Q: What are the two sequences?

A: The target is a P4Ha_N domain-containing protein from Onchocerca: MTTDWNKVVKIMRSNSADDIIRNVTRQRAIKRISYPTEEDLSGAVIGLLRLQDTYQMDTKDIAEGKILNSQMRTIALTAGDCFEIGRAAYYANDYYHTVMWMQEARERVEKEVTPTANLEDILEYLAFSLYKQGNLKRALLLTDELYRMSKSFIIEFFFLFFFFLRNNS

The starting binder is a nanobody, numbered sequentially rather than by an antibody scheme: QVQLVESGGGLVRTGGSLRLSCAASGSIFRHRSVKWYRQAPGLQREWIATIYGTGYTKYASSVEGRFTGSRENEETVYLYLNNLEPEDTAVYYCEVYIAFEDRSYWGQGTQVTVSS

This is the structural model for those sequences.
């Protein structure tokens, strides 16, 4: 993607951009609406993330079935398993673990003959979570990669938004 | 603007079948999970199915085996409702969450009514 500062300024001044920026940057006390969900799995994932944080466990080790440097192995996780762990972390606003688990999902999906997760989906969660952590450099790189895959307005907008923030901060 | 539109609802007898559609502008369904919910009068909105970007589909136990979700393309998903029962009477909604916007979009709903 070729970036032009005149294009960035024009897009950032548009009415559509104002609405999107206001929504994304606005800090709210409002929680997401809670509906009866599929989320019995979510509780187990949150427990895993607490153990991971408490014991400083490496995401790759967990995904490979290694427990706390134990000689014993458990069943290795798929990219889909890693994605669901990352997504559960994301919905809990835990962007730190979201990034860890989405990166693991990305690495595993590339090795799977039949993908268990969607790479574009992984990249979108990963890029946004990196933005929420303040890592605009990586968010920008991943959003550029995602744009090359799907070329949607939403993705192009966030590429320009992250580029603007990085170059004017 | 993202807009979702459900369609295909109607009145059917017990044991009947319907196909619901969820259509969106743009290619927002390309890689994203689309969820189906329903809401009967006086009850909370209930999740019933998720159609993942890979095409994999997951169902609530109340509808598993009777409902089938599928992805038609980047703009349309379906929910096939089979062996309908009066308890399936509800307004059916589709939802997509867009992570970059940190926002869910909902359709206006389509009414399904199952008579005895």
């Amino acid at each position: 993607m070729t970036t032009d500062w005149n294009k960035v300024v024009k897009i950032m001044r548009s009415n559509s951009a104002d609405d999107i920026i206001r929504n994304v940057t606005r800090q709210r006390a409002i929680k997401r609406i809670s509906y009866p969900t599929e989320e019995d799995l979510s509780g187990a994932v949150i427990g895993l993330l607490r153990l991971q944080d408490t014991y400083q466990m490496d995401t790759k080790d967990i995904a490979e079935g290694k427990i706390l440097n134990s000689q014993m192995r458990t069943i290795a996780l798929t990219a889909g398993d890693c994605f669901e762990i990352g997504r559960a972390a994301y919905y809990a606003n835990d962007y730190y673990h979201t990034v860890m688990w989405m990166q693991e999902a990305r690495e595993r999906v590339e090795k799977e003959v039949t993908p268990t997760a969607n790479l574009e989906d992984i990249l979108e969660y990963l890029a946004f979570s990196l933005y929420k952590q303040g890592n605009l450099k990586r968010a920008l790189l991943l959003t550029d990669e995602l744009y090359r895959m799907s070329k949607s307005f939403i993705i192009e907008f966030f590429f320009l938004f992250f580029f603007f923030l990085r170059n004017n901060s | 603007q993202v807009q979702l539109v459900e369609s295909g609802g109607g009145l059917v007898r017990t044991g009947g079948s319907l196909r619901l559609s969820c259509a969106a502008s743009g290619s927002i369904f390309r890689h994203r999970s689309v969820k189906w919910y329903r809401q009967a009068p006086g009850l909370q909105r209930e999740w019933i199915a998720t159609i993942y970007g890979t095409g994999y589909t997951k169902y609530a136990s109340s509808v598993e085996g009777r409902f089938t979700g599928s992805r038609e393309n980047e703009e349309t998903v379906y929910l096939y409702l089979n062996n309908l029962e009066p308890e399936d009477t509800a307004v059916y909604y589709c939802e997509v969450y867009i992570a970059f916007e940190d926002r869910s979009y909902w359709g206006q709903g389509t009414q399904v009514t199952v008579s005895s």

Every structure and outcome here is computed, with no experimental confirmation.

Q: Where does the binder sit?

A: On a mostly helical surface. Its CDR3 reaches a hydrophobic patch around target F128, I154 and F158, while its CDR1 residues R30, H31 and R32 meet acidic target E120, D121 and E124.

Q: In the first trial, what do Y52F and F100A do to affinity?

A: They sharply reduce predicted affinity. Binder Y52, in CDR2, rests against target E84. Binder F100, in CDR3, nestles among target A127, F128, L146, I154, I155 and F158, its backbone hydrogen-bonding to E124. The variant has no reliable placement. Losing that ring plausibly leaves a cavity, but the edits are not separated.

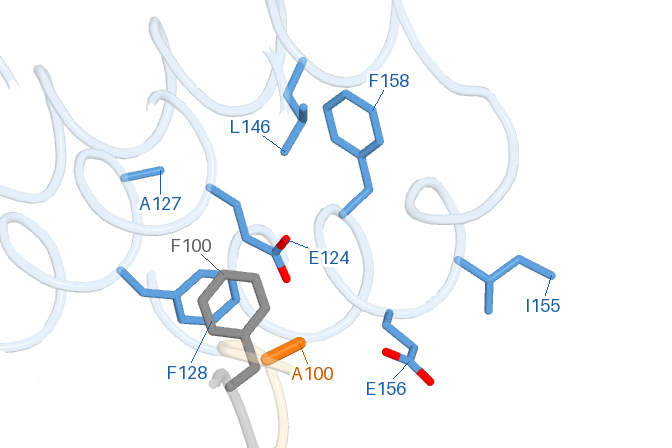
F100A near target F128, L146 and F158, with the old side chain gray, the new one orange and target residues blue. In every panel, a dashed line is a polar contact in that particular model; a bond that most other predictions lack is treated as absent in the text.

Q: Do Y52R and A99G improve affinity?

A: No, predicted affinity drops steeply, and the binder's position becomes uncertain. Binder A99, in CDR3, lies against target E124 and Y125. Glycine may loosen the loop, or arginine may fit poorly beside target E84 despite the opposite charge.

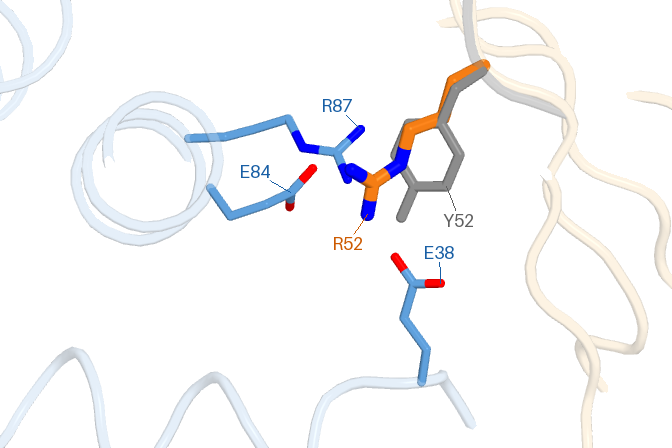
Y52R laid onto the earlier pose, near target E38, E84 and R87.

Q: Would you expect Y52F with F100W to help engagement?

A: No, they should hinder it severely. No dependable complex emerges. Tryptophan may be too large for the phenylalanine's pocket, though the missing hydroxyl at binder position 52 could also matter.

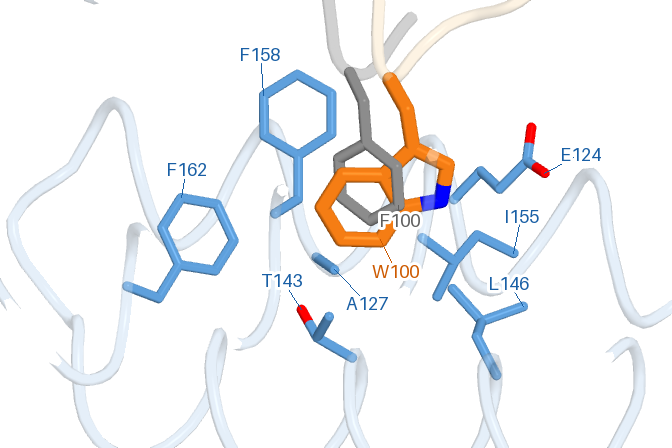
F100W among target A127, L146, I155 and F158.

Q: How would G53A change engagement?

A: It strengthens predicted engagement and joins the running best. This CDR2 glycine only grazes target N118, whereas alanine sits against it, probably filling a small gap. Binder R30 loses its packing against target E120.

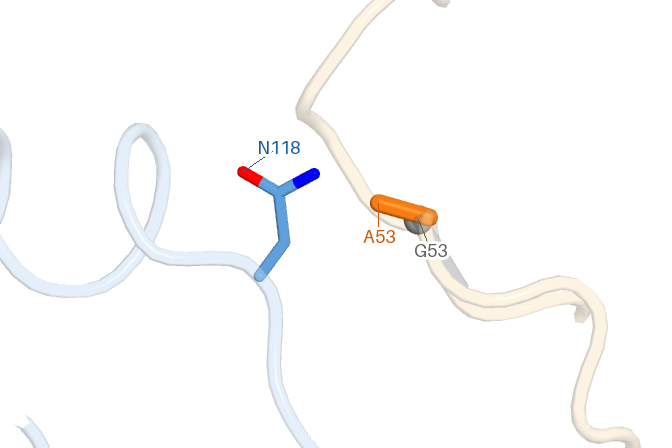
G53A beside target N118.

Q: Is the interaction likely to be reinforced by F100M?

A: No, it is likely to be badly undermined. This edit alone leaves no trustworthy pose. Methionine is hydrophobic too, so the pocket seems to need the shape of a flat, rigid ring.

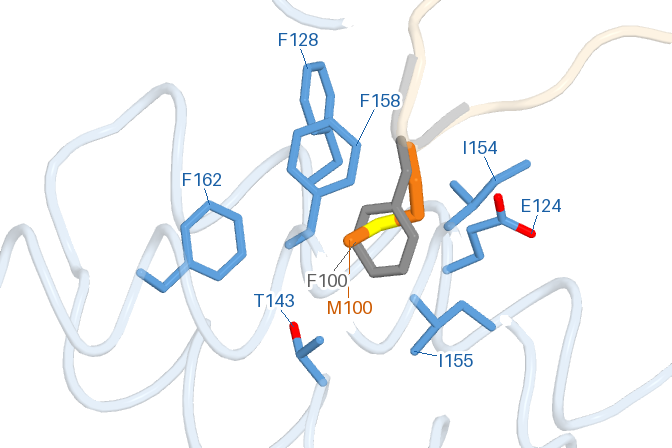
F100M near target F128, I154, I155 and F158.

Q: Would D102W bind any differently from the running best?

A: Yes, far more weakly in the prediction. Binder D102, in CDR3, forms salt bridges with target R28 and R32 and touches F128. With tryptophan, the binder finds no settled position. Bulk may be the trouble, along with the loss of polar contacts.

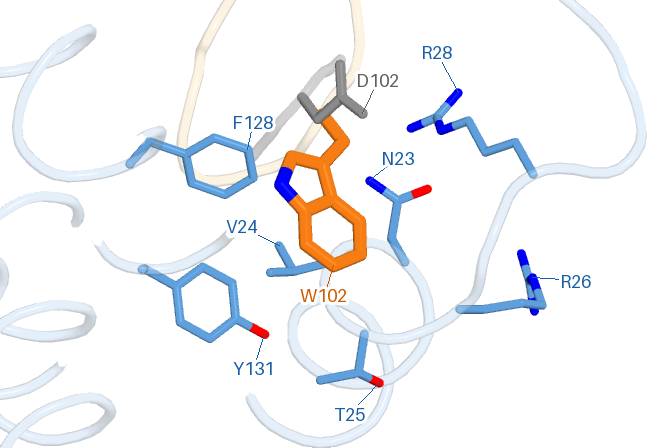
D102W laid onto the earlier pose, near target R28, F128 and Y131.

Q: What does A53H do to affinity?

A: It greatly reduces computed affinity, leaving the pose unresolved. The space beside target N118 that accepts a methyl group is probably too tight for a ring.

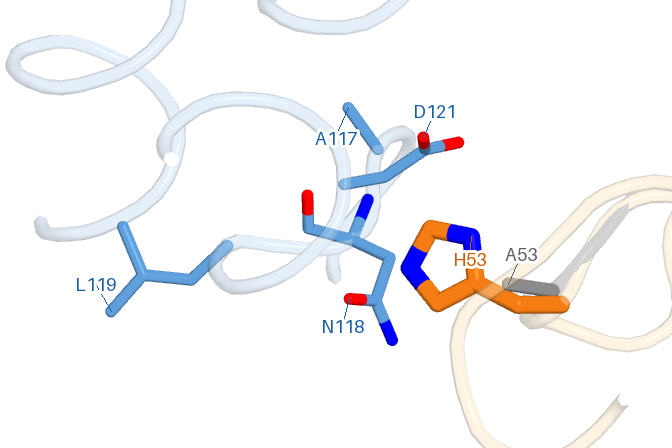
A53H laid onto the earlier pose, near target A117, N118 and D121.

Q: Does S33A improve affinity?

A: No, predicted affinity falls a long way, with no convincing complex. Binder S33, in CDR1, only brushes target D121, so the contacts do not explain the loss.

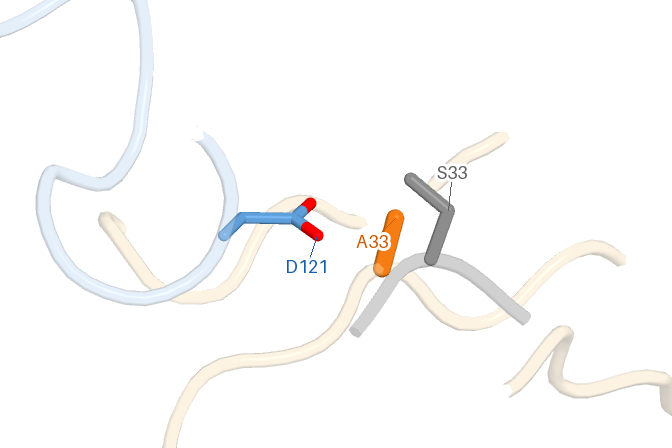
S33A near target D121.

Q: Would you expect E101L to help engagement?

A: Yes, it should help, and it is carried forward. This CDR3 glutamate hydrogen-bonds to target N23 through its backbone. Leucine instead leans on target F158, and that hydrophobic patch probably prefers an uncharged neighbor. Binder K35 gains a salt bridge with target E38, and binder D102 a hydrogen bond to target Y90, while several framework contacts with target Y35 and P36 disappear.

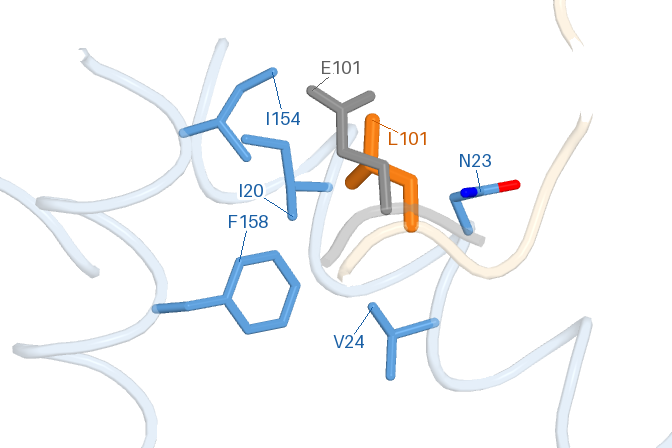
E101L near target N23, I154 and F158.

Q: How would F100I with D102E change engagement?

A: They weaken predicted engagement drastically, and the binder cannot be placed with confidence. Isoleucine removes the ring from the pocket, while glutamate lengthens a side chain that hydrogen-bonds to target Y90 and touches F128. Either could be responsible.

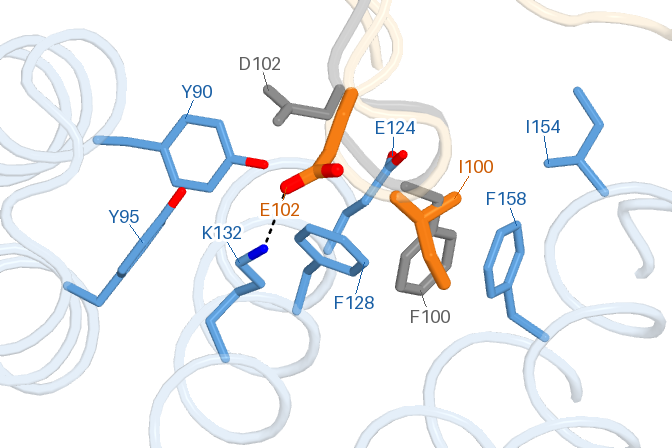
F100I and D102E near target Y90, F128, I154 and F158.

Q: Is the interaction likely to be reinforced by F100M with S104L?

A: No, it is likely to be heavily undermined. Binder M100 keeps the backbone bond to target E124 and touches F128, I155 and F158, but loses A127, T143, L146, I154 and F162, suggesting an underfilled pocket. Binder Y97 and D102 also lose their hydrogen bonds to target Y90. Binder position 104, in CDR3, makes no lasting contact with either side chain.

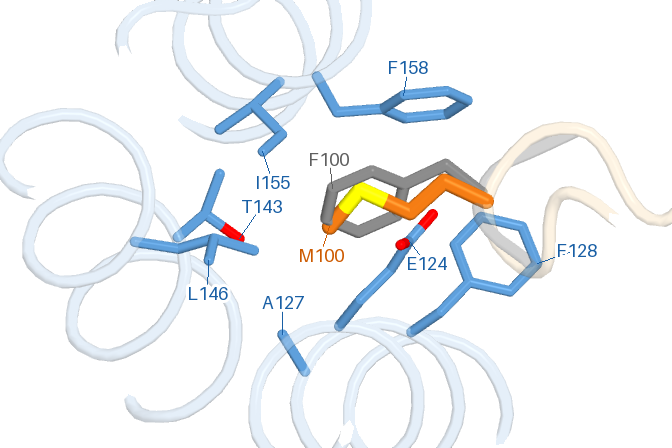
F100M among target A127, F128, L146 and F158.

Q: Would L101F bind any differently from the running best?

A: Yes, it is predicted to bind more weakly. Phenylalanine keeps the contact with target F158 and adds I154, and binder R45 and W106 touch target Y35. These gains do not explain the decline.

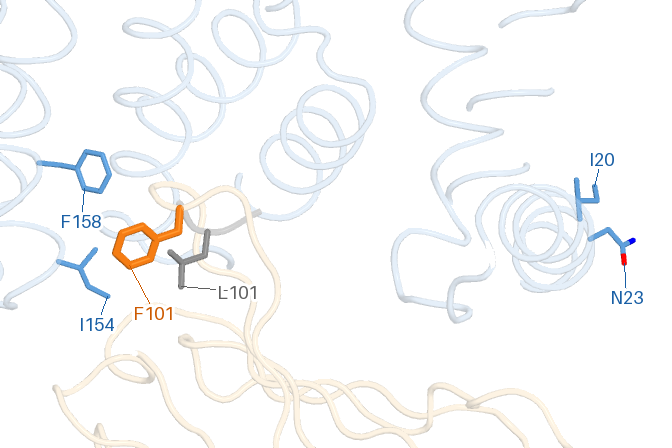
L101F near target I154 and F158.

Q: What does F100I alone do to affinity?

A: It cuts predicted affinity sharply, leaving no credible pose. A branched side chain apparently cannot replace the ring, and this edit would suffice to account for the earlier loss alongside D102E.

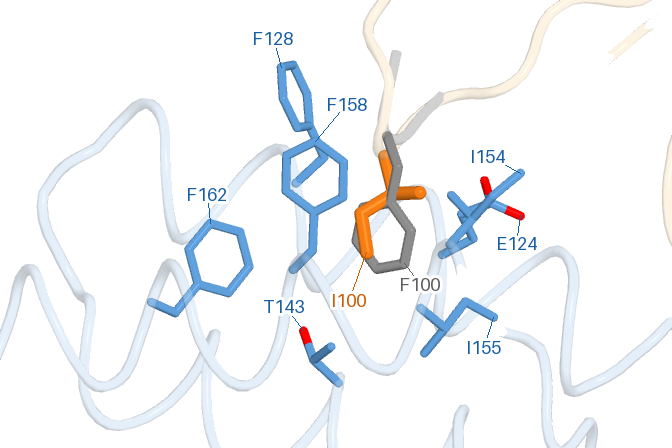
F100I near target F128, I154, I155 and F158.

Q: Do S33E and A53S improve affinity?

A: Yes, predicted affinity improves, and both enter the running best. Binder E33 trades a glancing contact with target D121 for a salt bridge with R87. Binder S53 stays against target N118 and adds a hydrogen bond to D121. Binder K35 also no longer sits close to the like charge of target R87, though binder D102 loses its bond to target Y90. Neither edit can be credited alone.

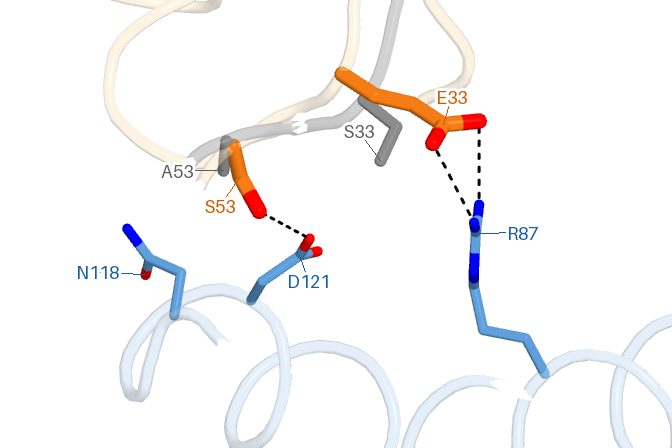
A53S and S33E near target R87, N118 and D121.

Q: Would you expect L101H with D102Q to help engagement?

A: Yes, they should help, and both are kept. Binder position 101 exchanges target I20 for I154 while holding F158. Position 102 leaves target K31, keeps F128, meets Y90 and hydrogen-bonds to Y95, so a neutral amide may suit these aromatic neighbors. The pose also shifts, bringing binder A99 against target Y90, which makes the gain hard to assign.

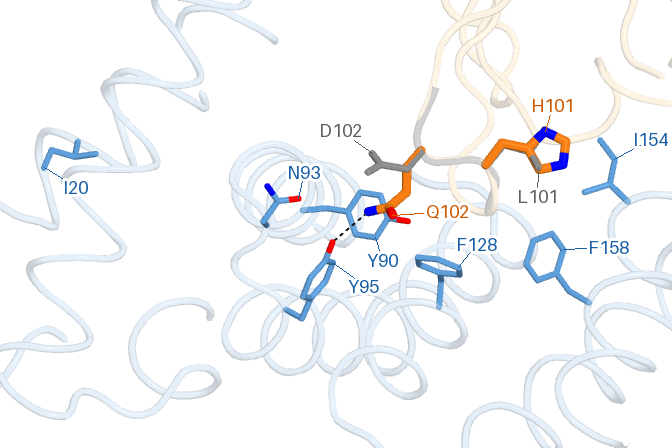
D102Q and L101H near target Y90, Y95, F128 and F158.

Q: Which design is best overall?

A: That one, predicted to bind far better than the start, with a confidently modelled interface. It carries S33E, G53S, E101H and D102Q: QVQLVESGGGLVRTGGSLRLSCAASGSIFRHREVKWYRQAPGLQREWIATIYSTGYTKYASSVEGRFTGSRENEETVYLYLNNLEPEDTAVYYCEVYIAFHQRSYWGQGTQVTVSS

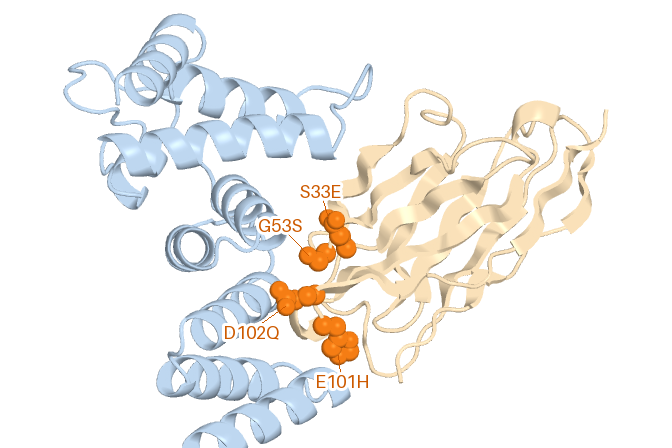
The final complex, with the target pale blue, the binder pale orange and side chains that differ from the start as orange spheres.

Q: What does this target want from a binder?

A: The predictions favor phenylalanine at binder position 100, filling the pocket by target F128, L146 and F158, with neighboring backbone bonds to E124. Binder Y97 and A99 lie against target Y90 and Y125, while binder R30, H31 and R32 meet target E120 and E124, though these three are never varied.

Around that core, they favor a small alanine or serine at binder 53 and leucine at 101. Glutamate at 33, facing target R87, is supported only together with S53, and histidine at 101 only together with glutamine at 102.

They disfavor every tested replacement of binder F100, bulky rings at 53 or 102, phenylalanine at 101 and alanine at 33. Binder Y52 and A99 are safest left alone, although neither is changed in isolation.